Target, glycoside hydrolase family 13 N-terminal domain-containing protein from bacteria: MSSNVTIGSSAPLGATVQPSGVNFSVYSKNVSLVELLLFDSEDDIKPARVIALDAQKNRTYHYWHVLVPGLEPGQLYGFRATGEFNPKQGLRGRRAAVRPG

Starting antibody Fv, numbered sequentially along each chain: VH: QVQLVQSGAEVKKPGASVKVSCKASGYTFTGFSISWVRQAPGQGIEWMGWINAGDGNTNYAQKVQGRVTMTTDRSTSTAYMDLRSLRSDDTAVYYCARQKIILPGDYSDGDPFGVWGQGTTVTVSS VL: DVVMTQSPLSLPVTLGQPASISCRSSQSLLNIYGYTNLNWFQQRPGQSPRRLIYKVSNRDSGVPDRFSGSGSGTDFTLKISRVEAEDVGFYYCMQATLGQYTFGGGTKVEIK

The two are predicted to dock like this:
Amino acid sequence: MSSNVTIGSSAPLGATVQPSGVNFSVYSKNVSLVELLLFDSEDDIKPARVIALDAQKNRTYHYWHVLVPGLEPGQLYGFRATGEFNPKQGLRGRRAAVRPG
Amino acid sequence: QVQLVQSGAEVKKPGASVKVSCKASGYTFTGFSISWVRQAPGQGIEWMGWINAGDGNTNYAQKVQGRVTMTTDRSTSTAYMDLRSLRSDDTAVYYCARQKIILPGDYSDGDPFGVWGQGTTVTVSS
Amino acid sequence: DVVMTQSPLSLPVTLGQPASISCRSSQSLLNIYGYTNLNWFQQRPGQSPRRLIYKVSNRDSGVPDRFSGSGSGTDFTLKISRVEAEDVGFYYCMQATLGQYTFGGGTKVEIK
């Protein structure tokens, strides 16, 4: 069963509030895996949720994207990526909060 | 406020069907799933299944597979649970509860059943 | 299928004393990212269940700090540090990590 609504859109970049959730898009080149990290608190080291994006369904060119239902403005998030030739994971940017519209 | 309000009590004979409704308010209905559970008199809680209000996908518990159909009506923000071929041991209080939508690749989903409906008593007797 | 076993089935307590409820799963509830979706629910007489604890140890909004959850793998515990009259009722653990959702059989807490 396909759920195309959760694939999201490659634009705009960052976090975009939509009626049923938040769309995320991040540019990342030369990687085999991108993970969306969701946090409950700015002080948390371990994310509360980790959502691994599918390279075939959740990627357009070098933009990795997903629509996460049920999220609201203020949700803390970040991204983590694994290089194609380097198995170590790397964080992409600082944690951010989903901004109101 | 986030609320789930269920339909009223039902009395049914064996072999009949029952359809319980669960109207959601205070949040974006299509952003969540609705689970159904039941509790027979004096007994524990049994999970029956969930429906994803965003895409209509369902996951039914093995015990009720084949006898249950869960649906939603997005225009009224209402979930339905239809249980067929009723038996006396289907007598229970039926609850709906909200949970997050499970995504592919999401191995950490841990927030089910934060909001519950008030319950619907279904009595099956001859 | 995952089986969730609670003990004790009945727990008479004296007001102001601690209470402890055990929940054991037939297989580990730890997923590949190190998360465990083990939850605790309270059902007061005549009411709908209410979530107390999610993901082993996180108290839900509005839950008093006398409730705490702990455990890992297959063994989990709900503790009430000082039982109050409003705490009487049934308590259920529930796993949501392994596909189908499974409740424990319940523990009745009552004042002796």

Every structure here was computed, and every binding outcome was inferred from those structures rather than measured.

## Mutant 1

Heavy-chain Thr28Pro replaced a CDR-H1 residue that hydrogen-bonded to the target Pro19 backbone and lay against Ser20. Heavy-chain Asp55Asn changed a CDR-H2 residue with no stable contact.

The mutant was predicted to outbind the starting design and became the parent sequence. Neither new residue held the target, but heavy-chain Ile101 gained a backbone hydrogen bond to target Arg49, and light-chain Tyr33 settled against target Glu35. These indirect gains may have outweighed the loss.

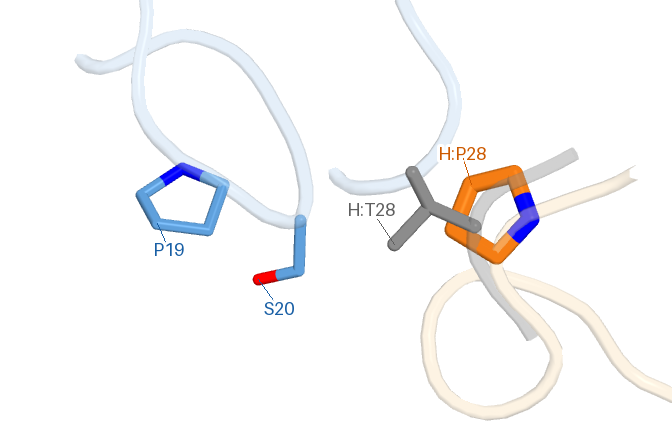
Heavy-chain Thr28Pro near target Pro19 and Ser20, with the old side chain gray, the new one orange and target residues blue. Only one of the repeated predictions is pictured each time, with dashes for its possible hydrogen bonds; the text counts only contacts that most of the models share.

## Mutant 2

Heavy-chain Phe32Glu and Leu103Ile were combined with light-chain Tyr35Ile. Phe32 had touched target Gly70, and Leu103 target Thr6, Val68 and Pro69. Tyr35, in CDR-L1, had covered target Lys46, Pro47 and Val50 and hydrogen-bonded to the Pro47 backbone.

The predicted verdict was severe impairment. No reliable complex emerged, possibly because two aromatic surfaces were removed together.

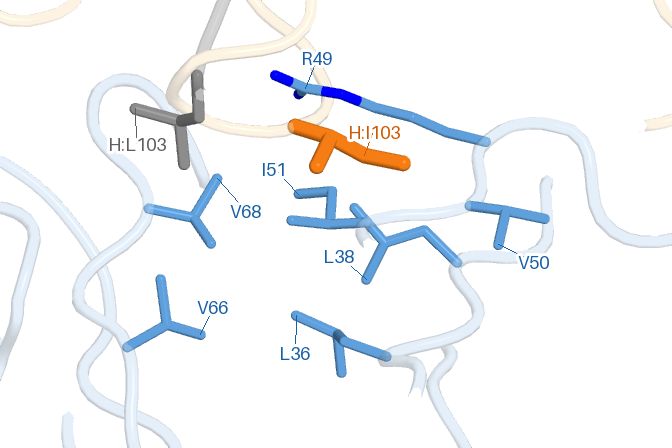
Heavy-chain Leu103Ile overlaid on the parent pose, near target Ile51, Val66 and Val68.

## Mutant 3

Heavy-chain Ile101Lys and Ser108Glu put charges into CDR-H3. Both original residues had hydrogen-bonded to target Arg49, Ile101 through its backbone, and Ile101 also rested on target Pro69.

The modelled interaction was greatly weakened, and the binder could not be placed with confidence. Lysine may have suited neither the nonpolar proline nor the positive arginine nearby.

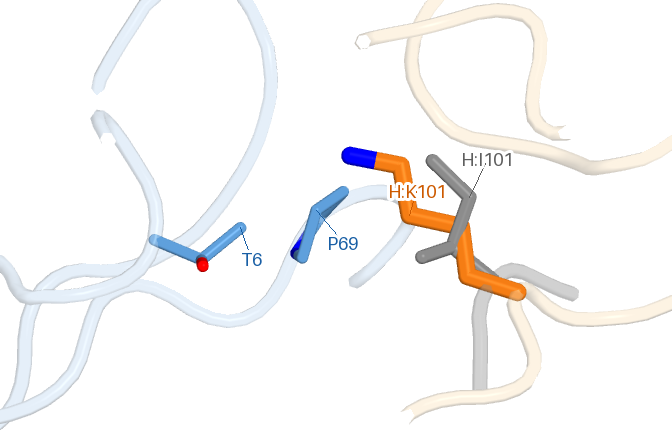
Heavy-chain Ile101Lys overlaid on the parent pose, with target Thr6 and Pro69.

## Mutant 4

Heavy-chain Tyr107Ile changed a CDR-H3 residue whose backbone paired with that of target Val50. Light-chain Tyr35Glu replaced the ring covering target Lys46, Pro47 and Val50.

The predicted grip loosened sharply, leaving no dependable binding mode. Glutamate was probably a poor cover for proline and valine, though either mutation could have been responsible.

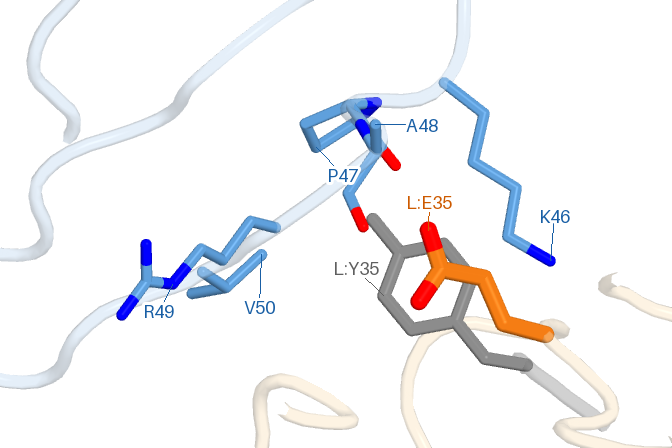
Light-chain Tyr35Glu overlaid on the parent pose, beside target Lys46 through Val50.

## Mutant 5

Heavy-chain Leu103Ile reshaped the CDR-H3 side chain lying on target Thr6, Val68 and Pro69. Heavy-chain Asp109Gly and light-chain Gly99Glu altered residues without lasting contacts.

This binder was predicted to outperform the parent sequence and replaced it. Ile103 kept the leucine's partners and added target Ile51, while Gly109 and Glu99 made no stable contact. Heavy-chain Tyr107 took over a hydrogen bond and packing with target Glu35 from light-chain Tyr33 and leaned on target Val50, while heavy-chain Ser108 eased off target Arg49. Fuller hydrophobic coverage may have helped, although no mutation was isolated.

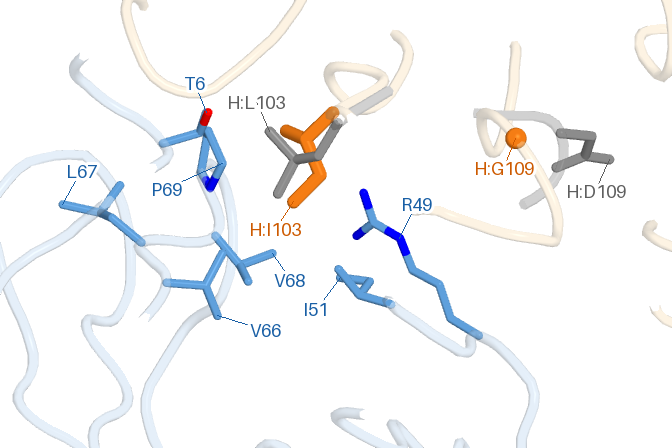
Heavy-chain Leu103Ile and Asp109Gly, with target Thr6, Arg49, Ile51, Val68 and Pro69.

## Mutant 6

Heavy-chain Asp106Lys reversed the charge of a CDR-H3 residue that formed a salt bridge with target Arg49 and touched Ile51. Light-chain Tyr54Arg changed a framework residue grazing target Asp40.

With these introduced, predicted binding was badly impaired, and no convincing complex formed. Turning attraction to Arg49 into repulsion seemed the likeliest cause.

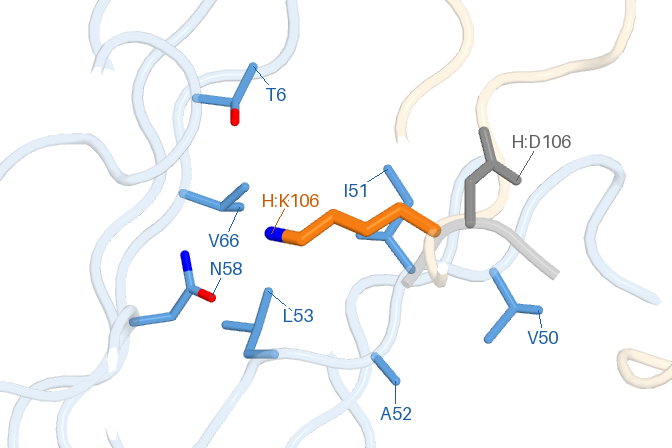
Heavy-chain Asp106Lys overlaid on the parent pose, near target Val50, Ile51 and Ala52.

## Mutant 7

Heavy-chain Ser108Pro replaced a residue brushing target Ala48 and Arg49. Light-chain Lys55Arg changed the CDR-L2 residue hydrogen-bonded to the Ala48 backbone.

The computed interaction was much weakened. Pro108 lay against target Arg49, and Arg55 traded the Ala48 bond for a salt bridge with target Asp40. Target Glu35 regained its bond to light-chain Tyr33 but lost heavy-chain Tyr107, and heavy-chain Asn55 lost a contact with target Ser2. Proline may have constrained CDR-H3, or the Ala48 bond may have mattered more than the salt bridge.

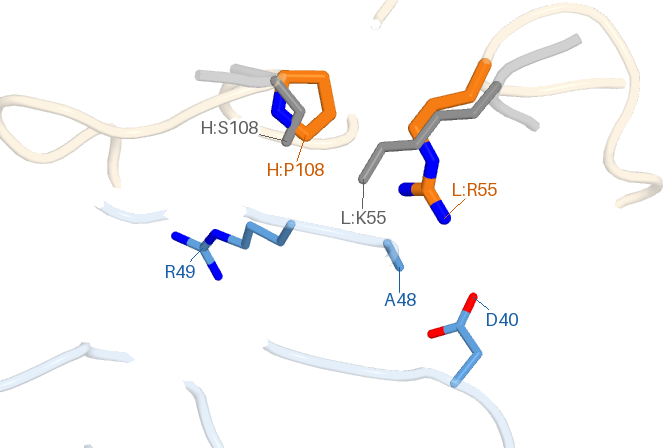
Light-chain Lys55Arg and heavy-chain Ser108Pro, with target Asp40, Ala48 and Arg49.

## Mutant 8

Heavy-chain Lys100Arg kept a positive CDR-H3 charge near target Arg49, and heavy-chain Ser108Gly removed a side chain skimming target Ala48 and Arg49. Light-chain Tyr35Phe took the hydroxyl off a ring by then only loosely touching target Lys46, Pro47, Ala48 and Val50.

The predicted grip tightened, making this the parent sequence. Phe35 covered target Pro47 through Val50, Arg100 lay against Arg49 despite their like charges, and Gly108 remained marginal. Light-chain Tyr33 engaged target Val50 and reclaimed the Glu35 bond from heavy-chain Tyr107, while heavy-chain Asn55 and Asp106 lost some packing. The less polar ring plausibly suited this largely nonpolar stretch, though the gain belonged to the combination.

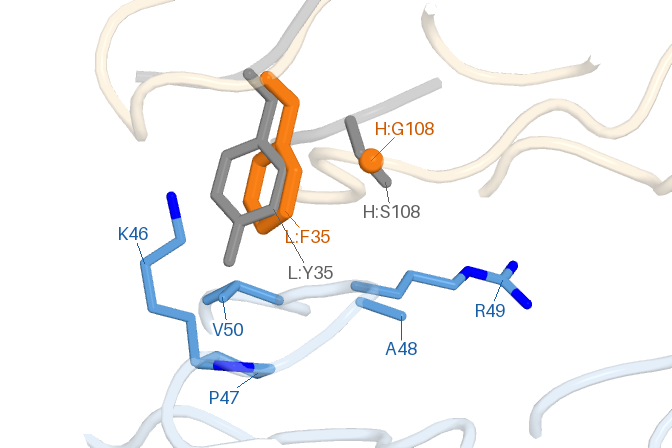
Light-chain Tyr35Phe and heavy-chain Ser108Gly beside target Lys46 through Val50.

## Mutant 9

Heavy-chain Gly108Asp added an acid at the fringe of target Ala48 and Arg49. Light-chain Tyr33Lys replaced the CDR-L1 ring that hydrogen-bonded to target Glu35 and touched Val50.

The mutant was predicted to fall far short of the parent sequence, and its placement was uncertain. Both charges looked complementary to the target, but lysine probably could not reproduce the ring's packing.

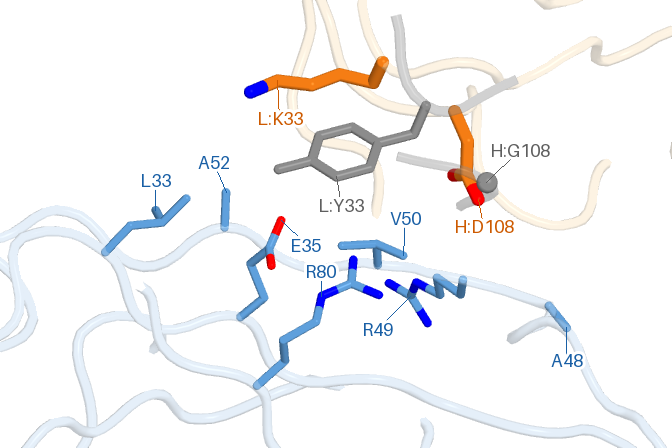
Light-chain Tyr33Lys and heavy-chain Gly108Asp overlaid on the parent pose, with target Glu35, Arg49 and Val50.

## Mutant 10

Heavy-chain Phe32Tyr, Ile101Asn and Pro104Trp came together. Phe32 had touched target Gly70, Ile101 had engaged target Arg49 and Pro69, and Pro104 had grazed target Thr6, Ile51 and Ala52.

The computed verdict was heavy impairment, without a trustworthy complex. Asparagine may have sacrificed nonpolar contact with Pro69, and tryptophan may have disturbed the CDR-H3 turn.

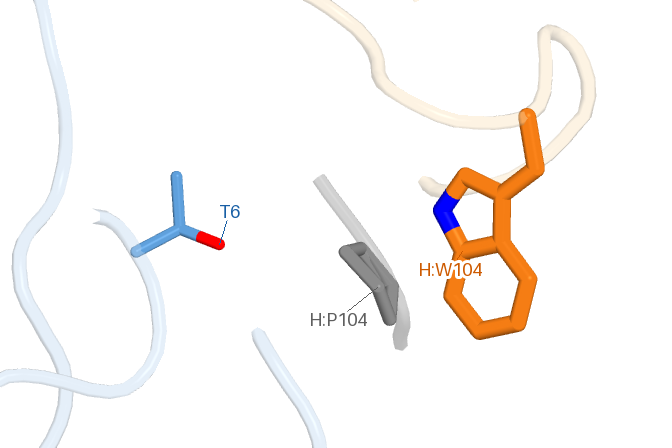
Heavy-chain Pro104Trp overlaid on the parent pose, beside target Thr6.

## Mutant 11

Heavy-chain Gly31His, Arg100Asp and Ile101Ser were introduced. Gly31 had lightly touched target Ser20, Pro69 and Gly70, Arg100 had lain against target Arg49, and Ile101 had spanned Arg49 and Pro69.

The predicted interaction was drastically weakened, with no well-defined docking. An acid near Arg49 did not rescue the combination. As with lysine and asparagine, a polar residue at heavy-chain 101 may have covered Pro69 poorly.

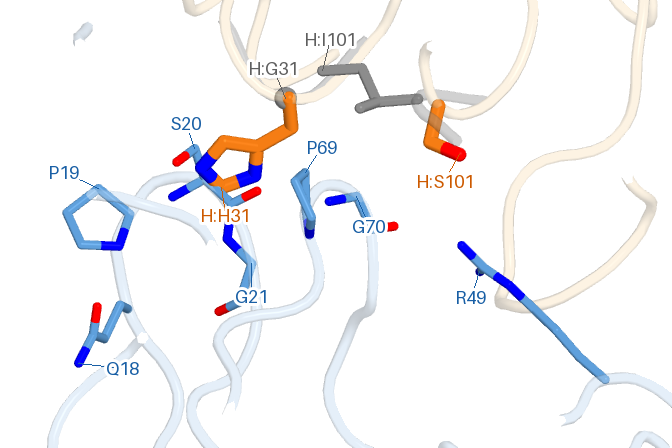
Heavy-chain Ile101Ser and Gly31His overlaid on the parent pose, with target Ser20, Arg49, Pro69 and Gly70.

## Mutant 12

Heavy-chain Pro28Thr restored the starting residue where proline only brushed target Pro19 and Ser20. Light-chain Asn31Asp changed a CDR-L1 residue with no stable contact.

The modelled grip tightened, and this became the parent sequence. Thr28 recovered its hydrogen bond to the target Pro19 backbone and its contact with Ser20, while Asp31 stayed unengaged. The restored hydroxyl was the likelier contributor, suggesting that mutant 1 had advanced despite its proline.

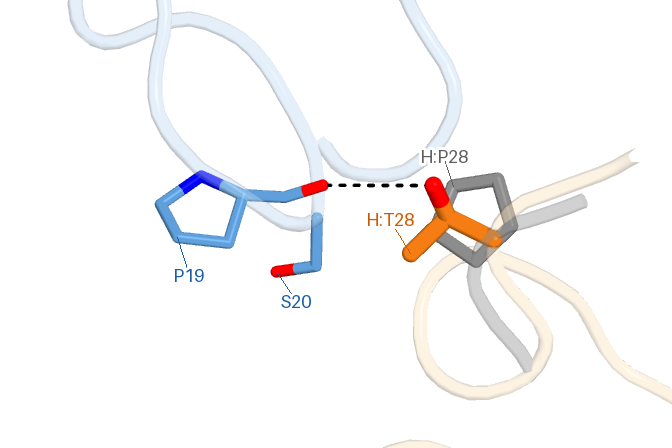
Heavy-chain Pro28Thr beside target Pro19 and Ser20.

## Mutant 13

Heavy-chain Thr28Tyr and Gly31Arg were combined with light-chain Phe35Gly. Thr28 had held target Pro19 and Ser20, Gly31 had paired backbones with target Gly70, and Phe35 had covered target Pro47 through Val50.

The binder was predicted to underperform the parent sequence. Arg31 took up the Pro19 hydrogen bond but gave up Gly70. Tyr28 and Gly35 held nothing, and heavy-chain Arg100 slipped off target Arg49. The new bond apparently could not repay these losses.

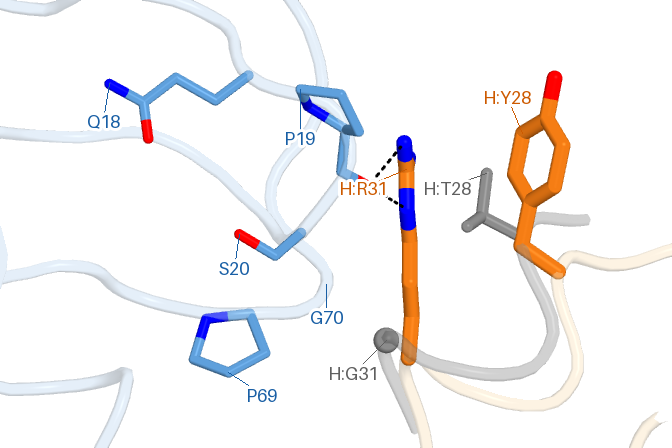
Heavy-chain Gly31Arg and Thr28Tyr, with target Pro19, Ser20, Pro69 and Gly70.

## Mutant 14

Heavy-chain Ile103Arg, Gly105Tyr and Asp106Trp enlarged the CDR-H3 tip. Ile103 had contacted target Thr6, Ile51 and Pro69, Gly105 had paired backbones with target Ala52, and Asp106 had salt-bridged target Arg49.

The prediction was for major impairment, and no credible complex appeared. Charge on a hydrophobic patch, crowding and the missing salt bridge could each have contributed.

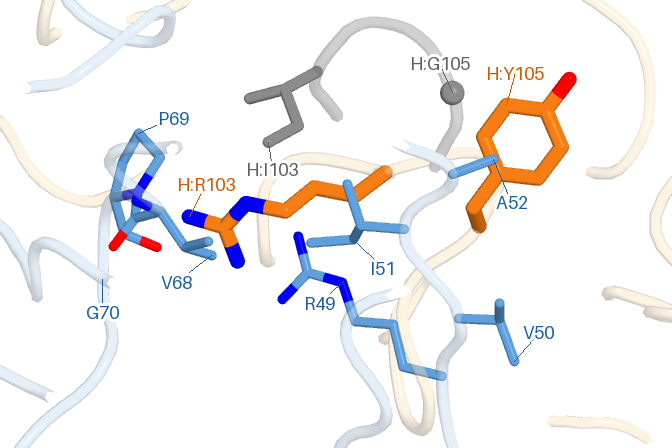
Heavy-chain Ile103Arg and Gly105Tyr overlaid on the parent pose, with target Ile51, Ala52, Val68 and Pro69.

## Mutant 15

Heavy-chain Gly105Tyr and Tyr107Gln changed the residues whose backbones hydrogen-bonded to those of target Ala52 and Val50, respectively.

The computed interaction was severely weakened, and the binding mode was unresolved. Backbone bonds can survive substitution in principle, but this strand pairing may have required glycine's flexibility or the support of the tyrosine ring.

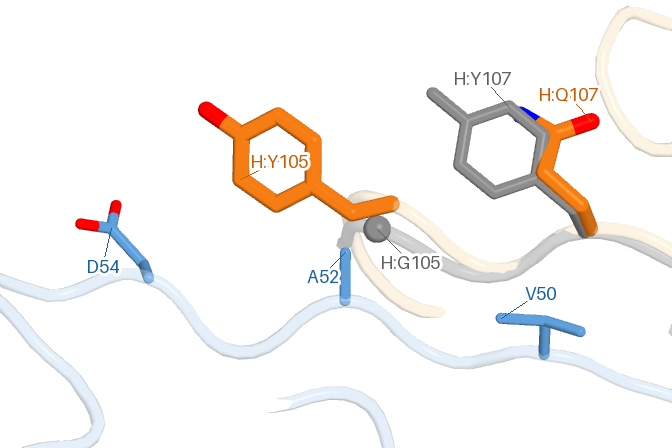
Heavy-chain Gly105Tyr and Tyr107Gln, with target Val50, Ala52 and Asp54.

## Mutant 16

Heavy-chain Pro104Phe changed the residue skimming target Thr6, Ile51 and Ala52. Light-chain Tyr33Thr and Phe35His replaced the rings flanking target Val50, which also engaged target Glu35 and Pro47 through Arg49, respectively.

The predicted grip loosened greatly, with no reliable placement. Threonine was probably too short to reach Glu35, histidine was more polar than phenylalanine, and losing proline may again have altered the turn.

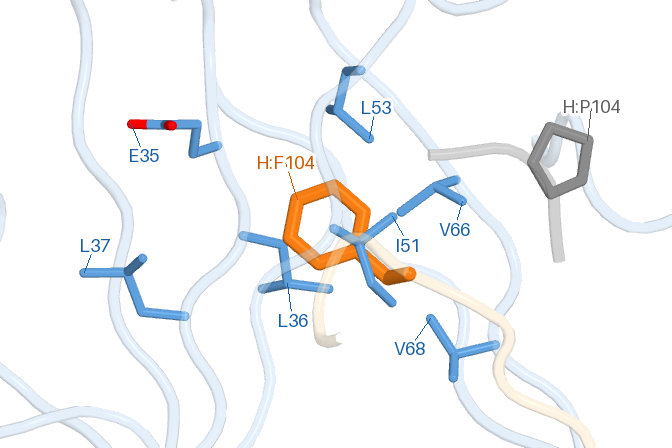
Heavy-chain Pro104Phe overlaid on the parent pose, near target Ile51, Val66 and Val68.

## Mutant 17

Heavy-chain Asp106Glu lengthened the acid engaging target Arg49 and Ile51. Heavy-chain Gly108Tyr added a ring where glycine had grazed target Ala48 and Arg49.

This binder was predicted to lag far behind the parent sequence. Glu106 kept the salt bridge and Ile51 contact, while Tyr108 found no partner. Heavy-chain Thr28 and Ile101 lost their hydrogen bonds to target Pro19 and Arg49, and light-chain Lys55 swapped its Ala48 bond for a salt bridge with target Asp40. The added bulk may have shifted the whole binder.

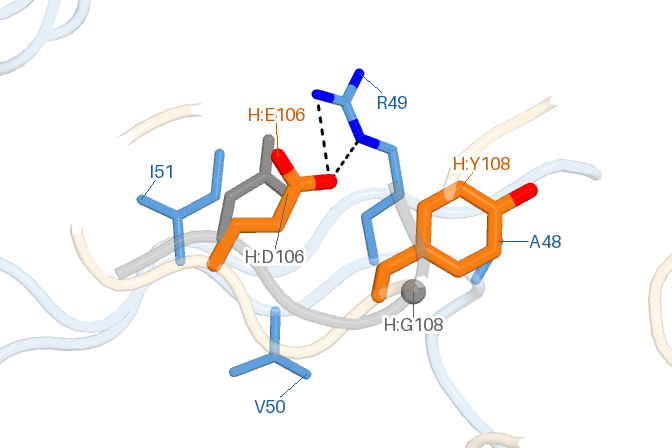
Heavy-chain Asp106Glu and Gly108Tyr beside target Ala48 through Ile51.

## Final design and target preferences

Mutant 12 was the best design, with a confidently modelled interface and far better predicted binding than the start. It carried heavy-chain Asp55Asn, Lys100Arg, Leu103Ile, Ser108Gly and Asp109Gly, and light-chain Asn31Asp, Tyr35Phe and Gly99Glu.

Final sequence: VH: QVQLVQSGAEVKKPGASVKVSCKASGYTFTGFSISWVRQAPGQGIEWMGWINAGNGNTNYAQKVQGRVTMTTDRSTSTAYMDLRSLRSDDTAVYYCARQRIIIPGDYGGGDPFGVWGQGTTVTVSS VL: DVVMTQSPLSLPVTLGQPASISCRSSQSLLDIYGFTNLNWFQQRPGQSPRRLIYKVSNRDSGVPDRFSGSGSGTDFTLKISRVEAEDVGFYYCMQATLEQYTFGGGTKVEIK

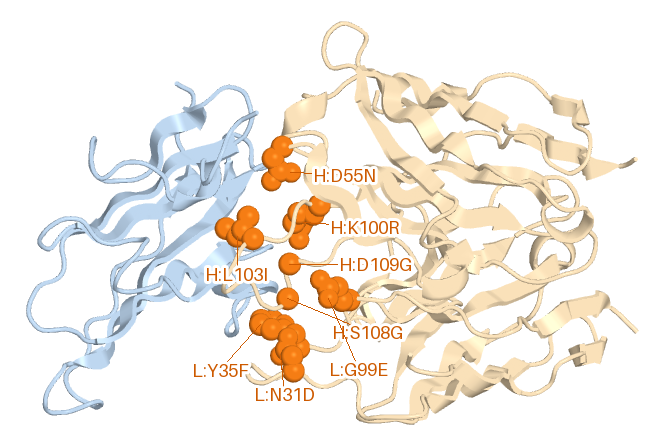
The final complex, with the target pale blue, the binder pale orange and side chains differing from the start as orange spheres.

The predictions favored a CDR-H3 running along the target's Arg49 to Ala52 strand, with backbone bonds from heavy-chain Ile101, Gly105 and Tyr107. Target Arg49 was best served by a short acid at heavy-chain 106, with Arg100 alongside. The patch around target Ile51 and Pro69 suited branched hydrophobic residues at heavy-chain 101 and 103.

On either side, the models favored light-chain Tyr33 at target Glu35, Phe35 over target Pro47 through Val50, and Lys55 at the target Ala48 backbone, plus heavy-chain Thr28 at target Pro19 and Gly31 and Phe32 at target Gly70.

The predictions disfavored mutants with polar residues at heavy-chain 101, a positive charge at 103 or 106, bulk at 104, 105 or 108, or loss of the CDR-L1 rings. Trading the target Ala48 bond for an Asp40 salt bridge also accompanied large predicted losses. Since mutations always came in groups, these remained inferences about individual positions.